User: The target is UPF0215 protein NEQ431 from Nanoarchaeum equitans: MKKFARFIGIDDGYFVRNVHKKTKLIGAITKHTILDGVLSREITIDGDDVSEKIIDMIKNSNHYYQIRGIILYGITFAGFNIADVELIYKNLGLPIIIVMERPPKDIFYKAIEKYKPNGIELIKKAGPIYKTKTPFGYTYYQVYGIDKDTASNIINNLAIVSKIPEPARVAHMIARGVTKGDSSKPRAGGDSNPGPAG

The starting antibody Fv, numbered sequentially along each chain, is: VH: QVQLQESGPGLVKPSETLSLTCTVSGGSISDYYVHWVRQAPGKGLEWLGVIYYSGSTDYNTPFTSRLTISVDTSKNQFSLKLSSVTAADTAVYYCARDEYTKEYGSGYTWEGYFDYWGQGTLVTVSS VL: EIVLTQSPDFQSVTPKEKVTITCRASQSIGSYIHWYQQKPDQSPKLLIKYASESFSGIPSRFSGSGSGTDFTLTINSLEAEDAATYYCQQSDSWPYTFGQGTKLEIK

The two are predicted to dock like this:
Amino acid sequence: MKKFARFIGIDDGYFVRNVHKKTKLIGAITKHTILDGVLSREITIDGDDVSEKIIDMIKNSNHYYQIRGIILYGITFAGFNIADVELIYKNLGLPIIIVMERPPKDIFYKAIEKYKPNGIELIKKAGPIYKTKTPFGYTYYQVYGIDKDTASNIINNLAIVSKIPEPARVAHMIARGVTKGDSSKPRAGGDSNPGPAG
Amino acid sequence: QVQLQESGPGLVKPSETLSLTCTVSGGSISDYYVHWVRQAPGKGLEWLGVIYYSGSTDYNTPFTSRLTISVDTSKNQFSLKLSSVTAADTAVYYCARDEYTKEYGSGYTWEGYFDYWGQGTLVTVSS
Amino acid sequence: EIVLTQSPDFQSVTPKEKVTITCRASQSIGSYIHWYQQKPDQSPKLLIKYASESFSGIPSRFSGSGSGTDFTLTINSLEAEDAATYYCQQSDSWPYTFGQGTKLEIK
Repeated sequence: MKKFARFIGIDDGYFVRNVHKKTKLIGAITKHTILDGVLSREITIDGDDVSEKIIDMIKNSNHYYQIRGIILYGITFAGFNIADVELIYKNLGLPIIIVMERPPKDIFYKAIEKYKPNGIELIKKAGPIYKTKTPFGYTYYQVYGIDKDTASNIINNLAIVSKIPEPARVAHMIARGVTKGDSSKPRAGGDSNPGPAG
Repeated sequence: QVQLQESGPGLVKPSETLSLTCTVSGGSISDYYVHWVRQAPGKGLEWLGVIYYSGSTDYNTPFTSRLTISVDTSKNQFSLKLSSVTAADTAVYYCARDEYTKEYGSGYTWEGYFDYWGQGTLVTVSS
Repeated sequence: EIVLTQSPDFQSVTPKEKVTITCRASQSIGSYIHWYQQKPDQSPKLLIKYASESFSGIPSRFSGSGSGTDFTLTINSLEAEDAATYYCQQSDSWPYTFGQGTKLEIK
């Protein structure tokens, strides 16, 4: 991947279910690993609007024609607001990489079955979960509109301080900062590798 | 630093309700999940259930009809009630913390391991 | 429910020996296994998270390995304070379950 390529990382903000109705959706645009722009929208907690908000946020941005791909920090946003990678790809023509620190647990799939059964089809559209080794450990990912080996190279080029690529890592930090007031995660006990908020 | 402390009666009569409280200090309960785990004397560890900040719960199957876990956010306290107890419910009862993490973006995203445990409280079910 | 079967149930060991404890899951759980040490009259203490990640402050003689269904806790060069009961715990599925425990005693 060329060091001038732009990617947008996407994550949602902090929320407390049954207290908040909406939270922020943040897009962090990087030129390689350097932050070049920030986009924001609001999305509905446990709603169905994240895909349309991603499309609107990118398509109406000054960066649309320079962005080479979308890096989603997970497939779920604001609880059970689940990205439709097919819809996003059809509307934007941009490859999609979904990144995560660990593959979803059985508990996650059971919760989707119970609380958001129409989301099962959306999860299936994202295809199989792959893994790639980075200097920071294994990163797990799914792809849409791009082959898994090209996505692995992109992840490795953009993962410079954690196994999560910079666009998604920075989106997470900004989203948490603007919704909780501090991007730092509360200390839980020993962690030898700092989290995204670092 | 986060500290968990179980409290409640050490002796409960058969057929009555076992009632325990877990008091959390040194942190906000909105940032993690508290689970209840027990250990019968000389036996292994048994997971009982969990409560989320929202008030929703997941219980181990044998306990679904007898177990109630609740939270009082104003007191930073979690409660466990186990009804219709027998001698088989004699155990050390622990509350344990499973920290919130944002790795997949849902309210069911958590570490899955217990980094802090209370000291445990022995409850004996006896006539 | 996922059953975790540990082996052995009990082992009497000599200091400085290498000790291996296994945990087998009744179905694949990825790397969602964690290891605890419990000494008499104490709460469990986390040693290893996610099959192989050492928890903060844990001596380097403790290590974990495995994925899927077969997992191993290894104690390299056992020390006297390592006499305890060891448990594996899975977090892939509700209910969370523990292995039956492995008791280590010092000869």

Advisor: Every structure and effect on binding here is computed, not measured.

User: Should I expect heavy Glu103 to Asp to leave binding intact, or alter it?

Advisor: The prediction is a turn for the worse. Glu only grazes target Met100 and Glu101, and the shorter Asp grazes Arg102 and Lys105 instead. The binder shifts and loses salt bridges to target Lys185 and Arg102, which may explain the drop.

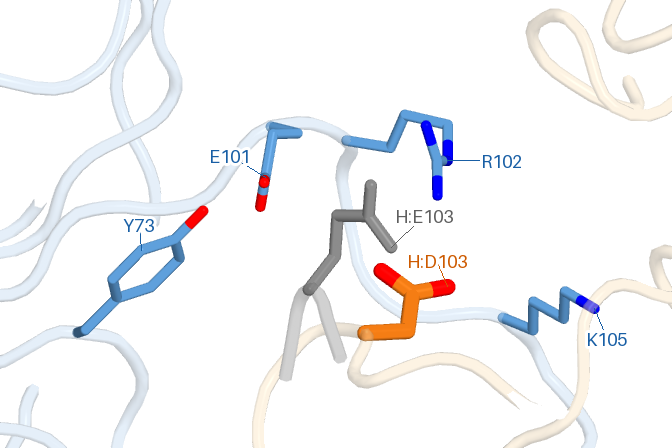
Heavy Glu103 to Asp, old side chain gray and new orange, with target Glu101, Arg102 and Lys105 in blue. The close-ups each come from a single predicted structure, whose polar contacts are dashed; the text counts only contacts that most of the models share.

User: Is binding preserved in the heavy Tyr108 to Trp mutant?

Advisor: Yes, predicted binding is essentially preserved. Both rings rest against target Phe80, Ala111 and Tyr115. The larger Trp also reaches target Arg17 and Phe108 without evident benefit, so Tyr stays.

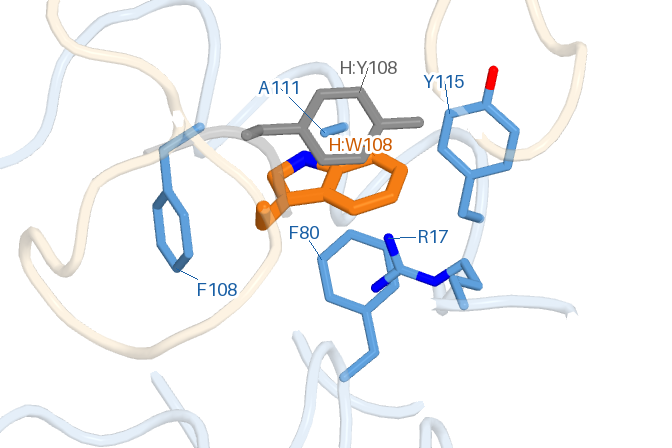
Heavy Tyr108 to Trp, with target Arg17, Phe80, Phe108, Ala111 and Tyr115.

User: Up, down or flat: how does heavy Ser56 to Asp affect binding?

Advisor: Up, by prediction, and this mutant becomes the reference for later changes. Neither residue at this CDR-H2 position keeps hold of the target, so contacts don't explain the gain. Longer-range attraction to the target's basic residues is one possibility.

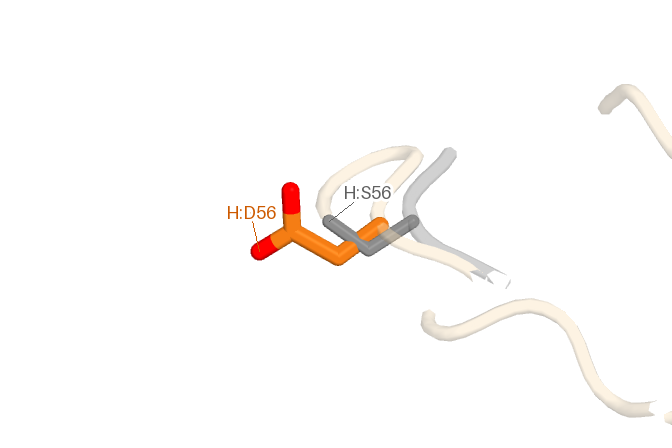
Heavy Ser56 to Asp, with no target residue near enough to draw.

User: Is heavy Asp56 to Glu with heavy Tyr100 to Thr favourable?

Advisor: It is predicted to be neutral, and the reference stands. Glu keeps the negative charge, still without lasting contact. In CDR-H3, Tyr brushes target Lys185, whereas Thr makes a backbone hydrogen bond to it.

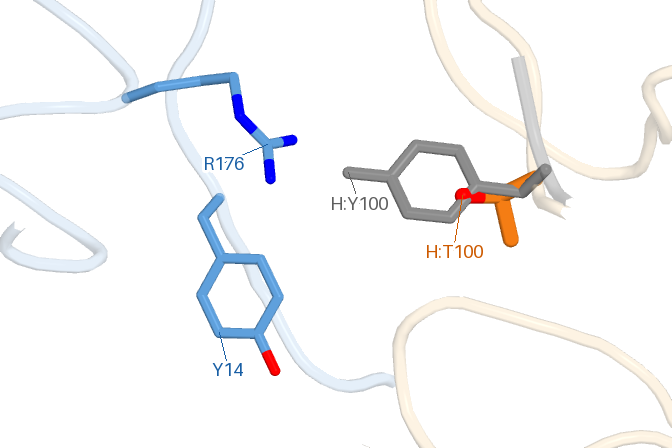
Heavy Tyr100 to Thr, with target Tyr14 and Arg176.

User: Is heavy Asp56 to Ser with heavy Tyr100 to Thr neutral?

Advisor: No, it is computed to be detrimental. The pose moves, the restored Ser grazes target Tyr115, and Thr loses touch with target Lys185. This mutant differs from the previous one only at heavy 56, suggesting that negative charge matters there.

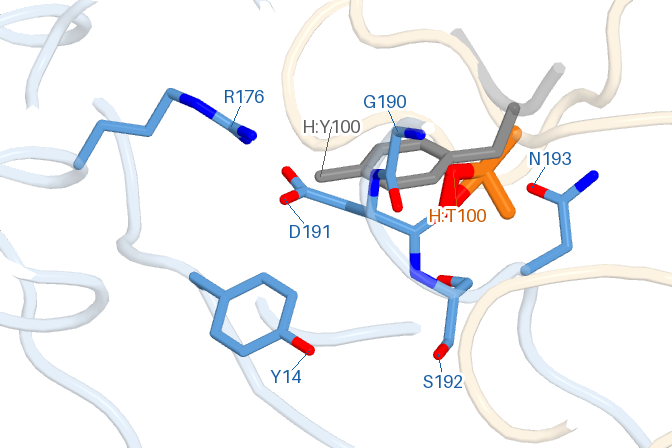
Heavy Tyr100 to Thr, with target Tyr14, Arg176 and Gly190 through Asn193.

User: Imagine the reference with heavy Asp56 to Ser, heavy Tyr100 to Thr and light Ser31 to Asp. How would affinity compare?

Advisor: Predicted affinity is lower. Light 31, previously unengaged, gains a salt bridge to target Arg102. Heavy 56 stays out of contact, heavy 100 still brushes target Lys185, and heavy Ser106 loses its hydrogen bond to target Asp12. The new bridge apparently cannot offset the accompanying changes.

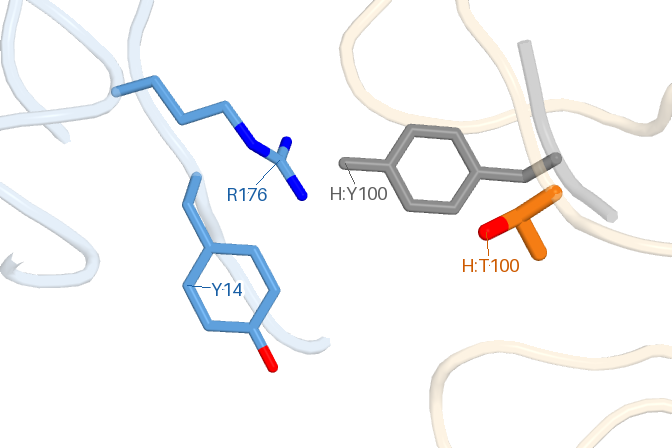
Heavy Tyr100 to Thr, shown with target Tyr14 and Arg176.

User: Do heavy Tyr108 to Trp and heavy Thr109 to Ile leave binding intact?

Advisor: No, modelled binding worsens. Trp meets target Arg17, Phe80 and Tyr115, where this reference's Tyr has no consistent contact, while Ile gives up Thr's faint touch on target Lys105. The binder moves, losing a salt bridge to target Lys185 and light-chain hydrogen bonds to target Asp106, which may outweigh the added packing.

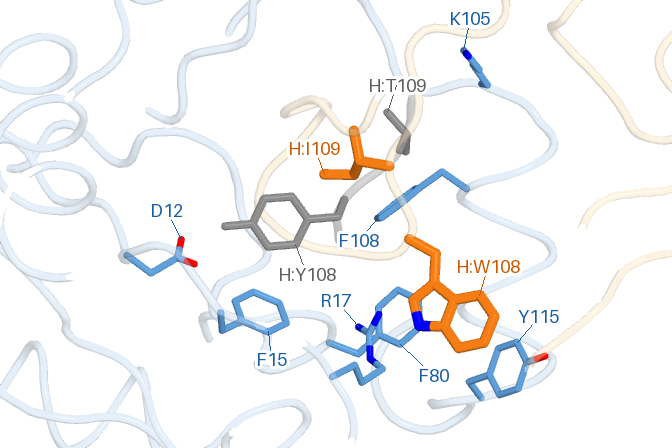
Heavy Tyr108 to Trp and Thr109 to Ile, with target Arg17, Phe80, Lys105 and Tyr115.

User: Is binding preserved with heavy Val50 to Tyr and heavy Trp110 to Phe?

Advisor: Preserved and slightly improved in the prediction, so both join the reference. Heavy 50 has no stable contact either way. The smaller Phe keeps the backbone hydrogen bond to target Lys105 but loses Trp's packing against Ile107. As the pose adjusts, heavy Tyr108 gains target Ala111. The contacts offer no clear cause, and neither change can take sole credit.

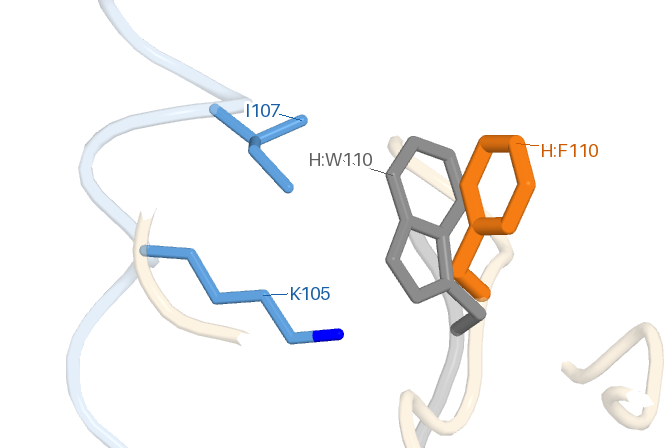
Heavy Trp110 to Phe, with target Lys105 and Ile107.

User: Up, down or flat for heavy Tyr108 to Trp with light Asp92 to Asn?

Advisor: Flat, as computed, so neither is kept. Trp covers target Phe80 and Ala111 just as Tyr does. Asn retains Asp's hydrogen bonds to the backbone of target Asp106 and Ile107, bonds that need no charge.

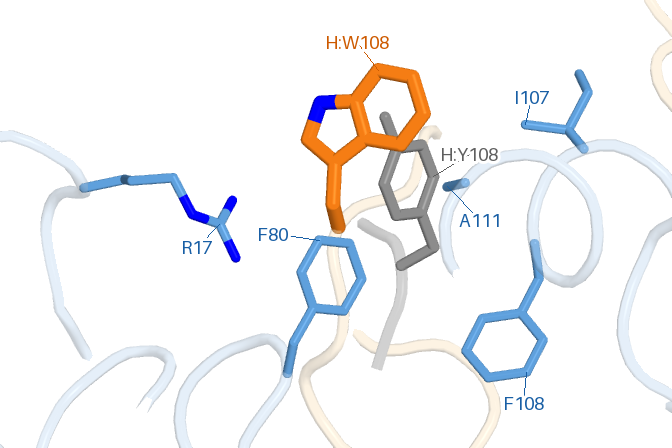
Heavy Tyr108 to Trp, with target Arg17, Phe80, Ile107, Phe108 and Ala111.

User: Are heavy Tyr53 to Trp and heavy Tyr100 to Glu favourable together?

Advisor: Yes, they are predicted to be favourable, and this is the new reference. Trp keeps Tyr's packing against target Val16. Heavy 100 trades a glancing contact with target Phe15 for a backbone hydrogen bond to Lys185. In the shifted pose, heavy Glu103 leaves the like-charged target Glu101 and forms a salt bridge with Lys105. Better charge pairing may be the reason, though neither change is tested alone.

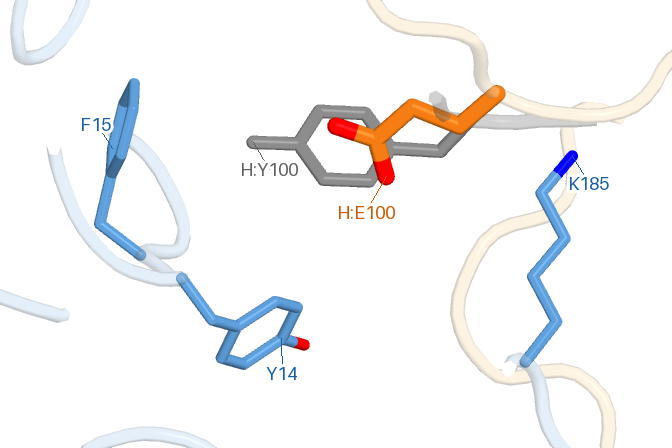
Heavy Tyr100 to Glu, with target Tyr14, Phe15 and Lys185.

User: Is it neutral to combine heavy Trp53 to Tyr, heavy Tyr108 to Trp and light Asp92 to Asn?

Advisor: Yes, neutral by prediction, and the reference stays. Heavy 53 lets go of target Val16. Heavy 108 leaves target Ala111 and Tyr115 for Phe15, Arg17, Gly79 and a hydrogen bond to Asp46. Asn keeps its bonds and adds packing against target Lys105. These gains may balance lost salt bridges to target Asp11, Asp12 and Lys180.

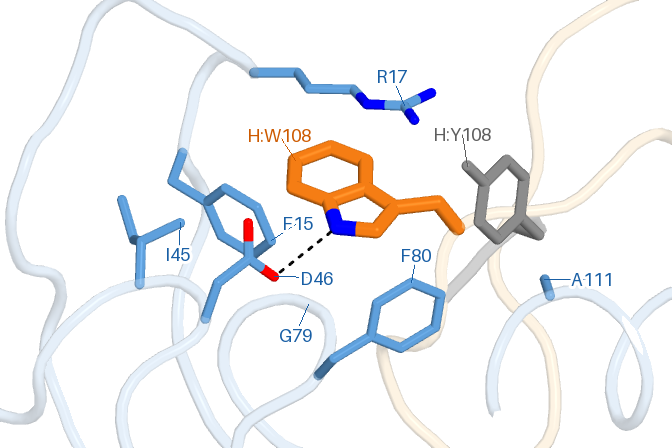
Heavy Tyr108 to Trp, with target Phe15, Arg17, Asp46, Gly79 and Phe80.

User: Imagine the reference with heavy Ser30 to Gln, heavy Ser106 to Leu and light Trp94 to Met. How would affinity compare?

Advisor: Expected affinity is far lower, and the mutant cannot be reliably placed on the target. In the reference, heavy Ser30 skims target Lys180 and light Trp94 lies against target Ile107. Heavy Ser106 nestles against target Phe15, hydrogen bonding to Asp12 and, through backbone, Thr76. Bulky, nonpolar Leu plausibly disrupts that site, but any of the three changes could contribute.

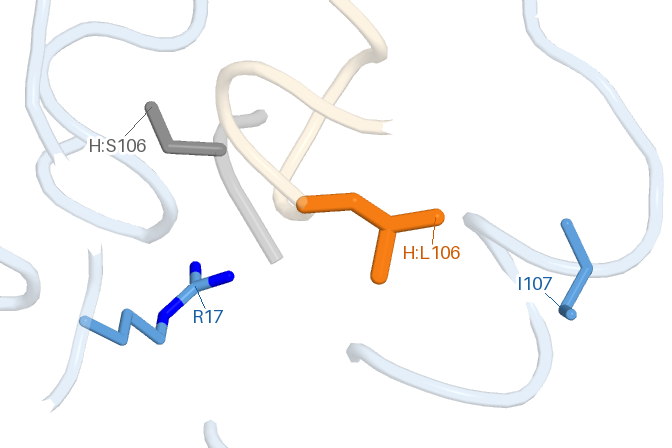
Heavy Ser106 to Leu, the old binder overlaid on the new pose, with target Arg17 and Ile107.

User: On the current reference, do heavy Tyr108 to Trp and light Asp92 to Asn leave binding intact?

Advisor: No, predicted binding worsens. Asn holds the same bonds, but Trp abandons target Phe80, Ala111 and Tyr115 for Phe15, Arg17 and Gly79. The displaced binder loses packing against target Val16 and salt bridges to Asp11 and Lys180. The pair is tolerated alongside heavy Tyr53, so its cost seems to depend on context.

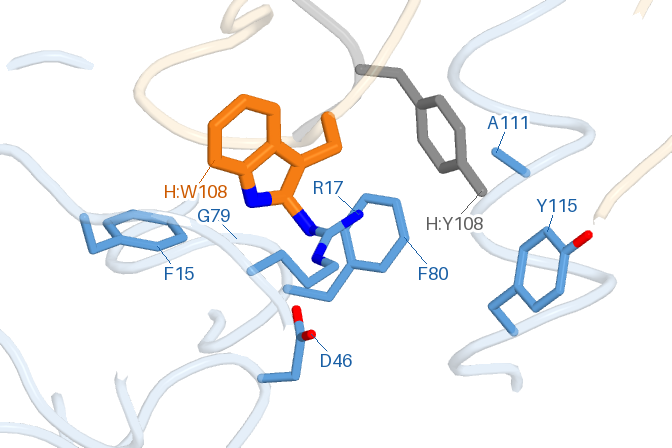
Heavy Tyr108 to Trp, with target Phe15, Arg17, Gly79, Phe80, Ala111 and Tyr115.

User: Is binding preserved with light Asp92 to Asn alone?

Advisor: Yes, essentially preserved as modelled, and Asp stays. The bonds to target Asp106 and Ile107 persist, although a shift separates heavy Glu103 from target Lys105. This points to heavy Trp108 as the liability in the previous mutant.

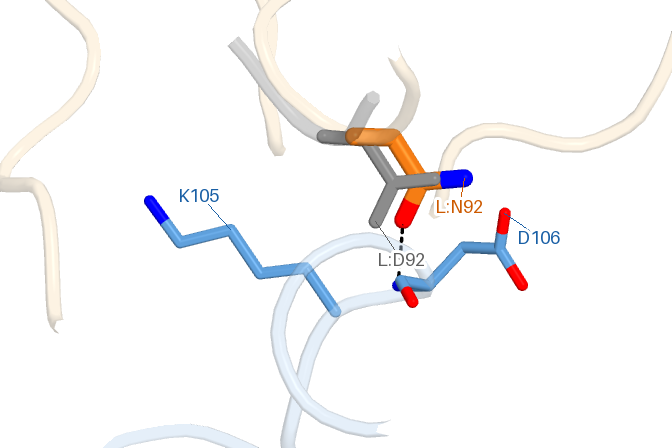
Light Asp92 to Asn, with target Lys105 and Asp106.

User: Which design is best overall?

Advisor: The one carrying heavy Val50 to Tyr, Tyr53 to Trp, Ser56 to Asp, Tyr100 to Glu and Trp110 to Phe. Its predicted binding is far better than the start's, with a confidently modelled interface.

Its sequence is: VH: QVQLQESGPGLVKPSETLSLTCTVSGGSISDYYVHWVRQAPGKGLEWLGYIYWSGDTDYNTPFTSRLTISVDTSKNQFSLKLSSVTAADTAVYYCARDEETKEYGSGYTFEGYFDYWGQGTLVTVSS VL: EIVLTQSPDFQSVTPKEKVTITCRASQSIGSYIHWYQQKPDQSPKLLIKYASESFSGIPSRFSGSGSGTDFTLTINSLEAEDAATYYCQQSDSWPYTFGQGTKLEIK

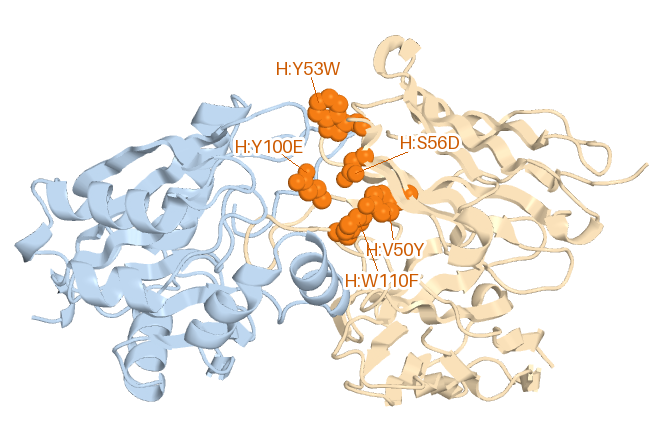
The final complex, target pale blue and binder pale orange, with changed side chains as orange spheres.

User: What does this target want from a binder?

Advisor: The predictions favour an interface centred on the heavy chain's CDR-H3. There, positive Lys102 pairs with target Asp11 and Asp12, and small, polar Ser106 also bonds to Asp12. Aromatic heavy Tyr104 sits among target Ile75, Met100 and Phe108, while heavy Tyr108 covers target Phe80, Ala111 and Tyr115.

Around this core, they favour acids facing basic residues: heavy Asp31 with target Arg176 and Lys180, heavy Glu99 with target Lys185, heavy Glu103 with target Lys105, and light Glu53 with target Arg102. Light-chain aromatics Tyr32, Tyr50 and Trp94 cover target Arg102, Lys105 and Ile107, and light 92 accepts Asp or Asn. The heavy chain does better with an acid at 56, with Trp53 plus Glu100, and slightly with Tyr50 plus Phe110.

The predictions argue against shortening heavy Glu103, enlarging heavy Tyr108 to Trp, or combining heavy Gln30 and Leu106 with light Met94. Extra contacts alone are no sign of a better design.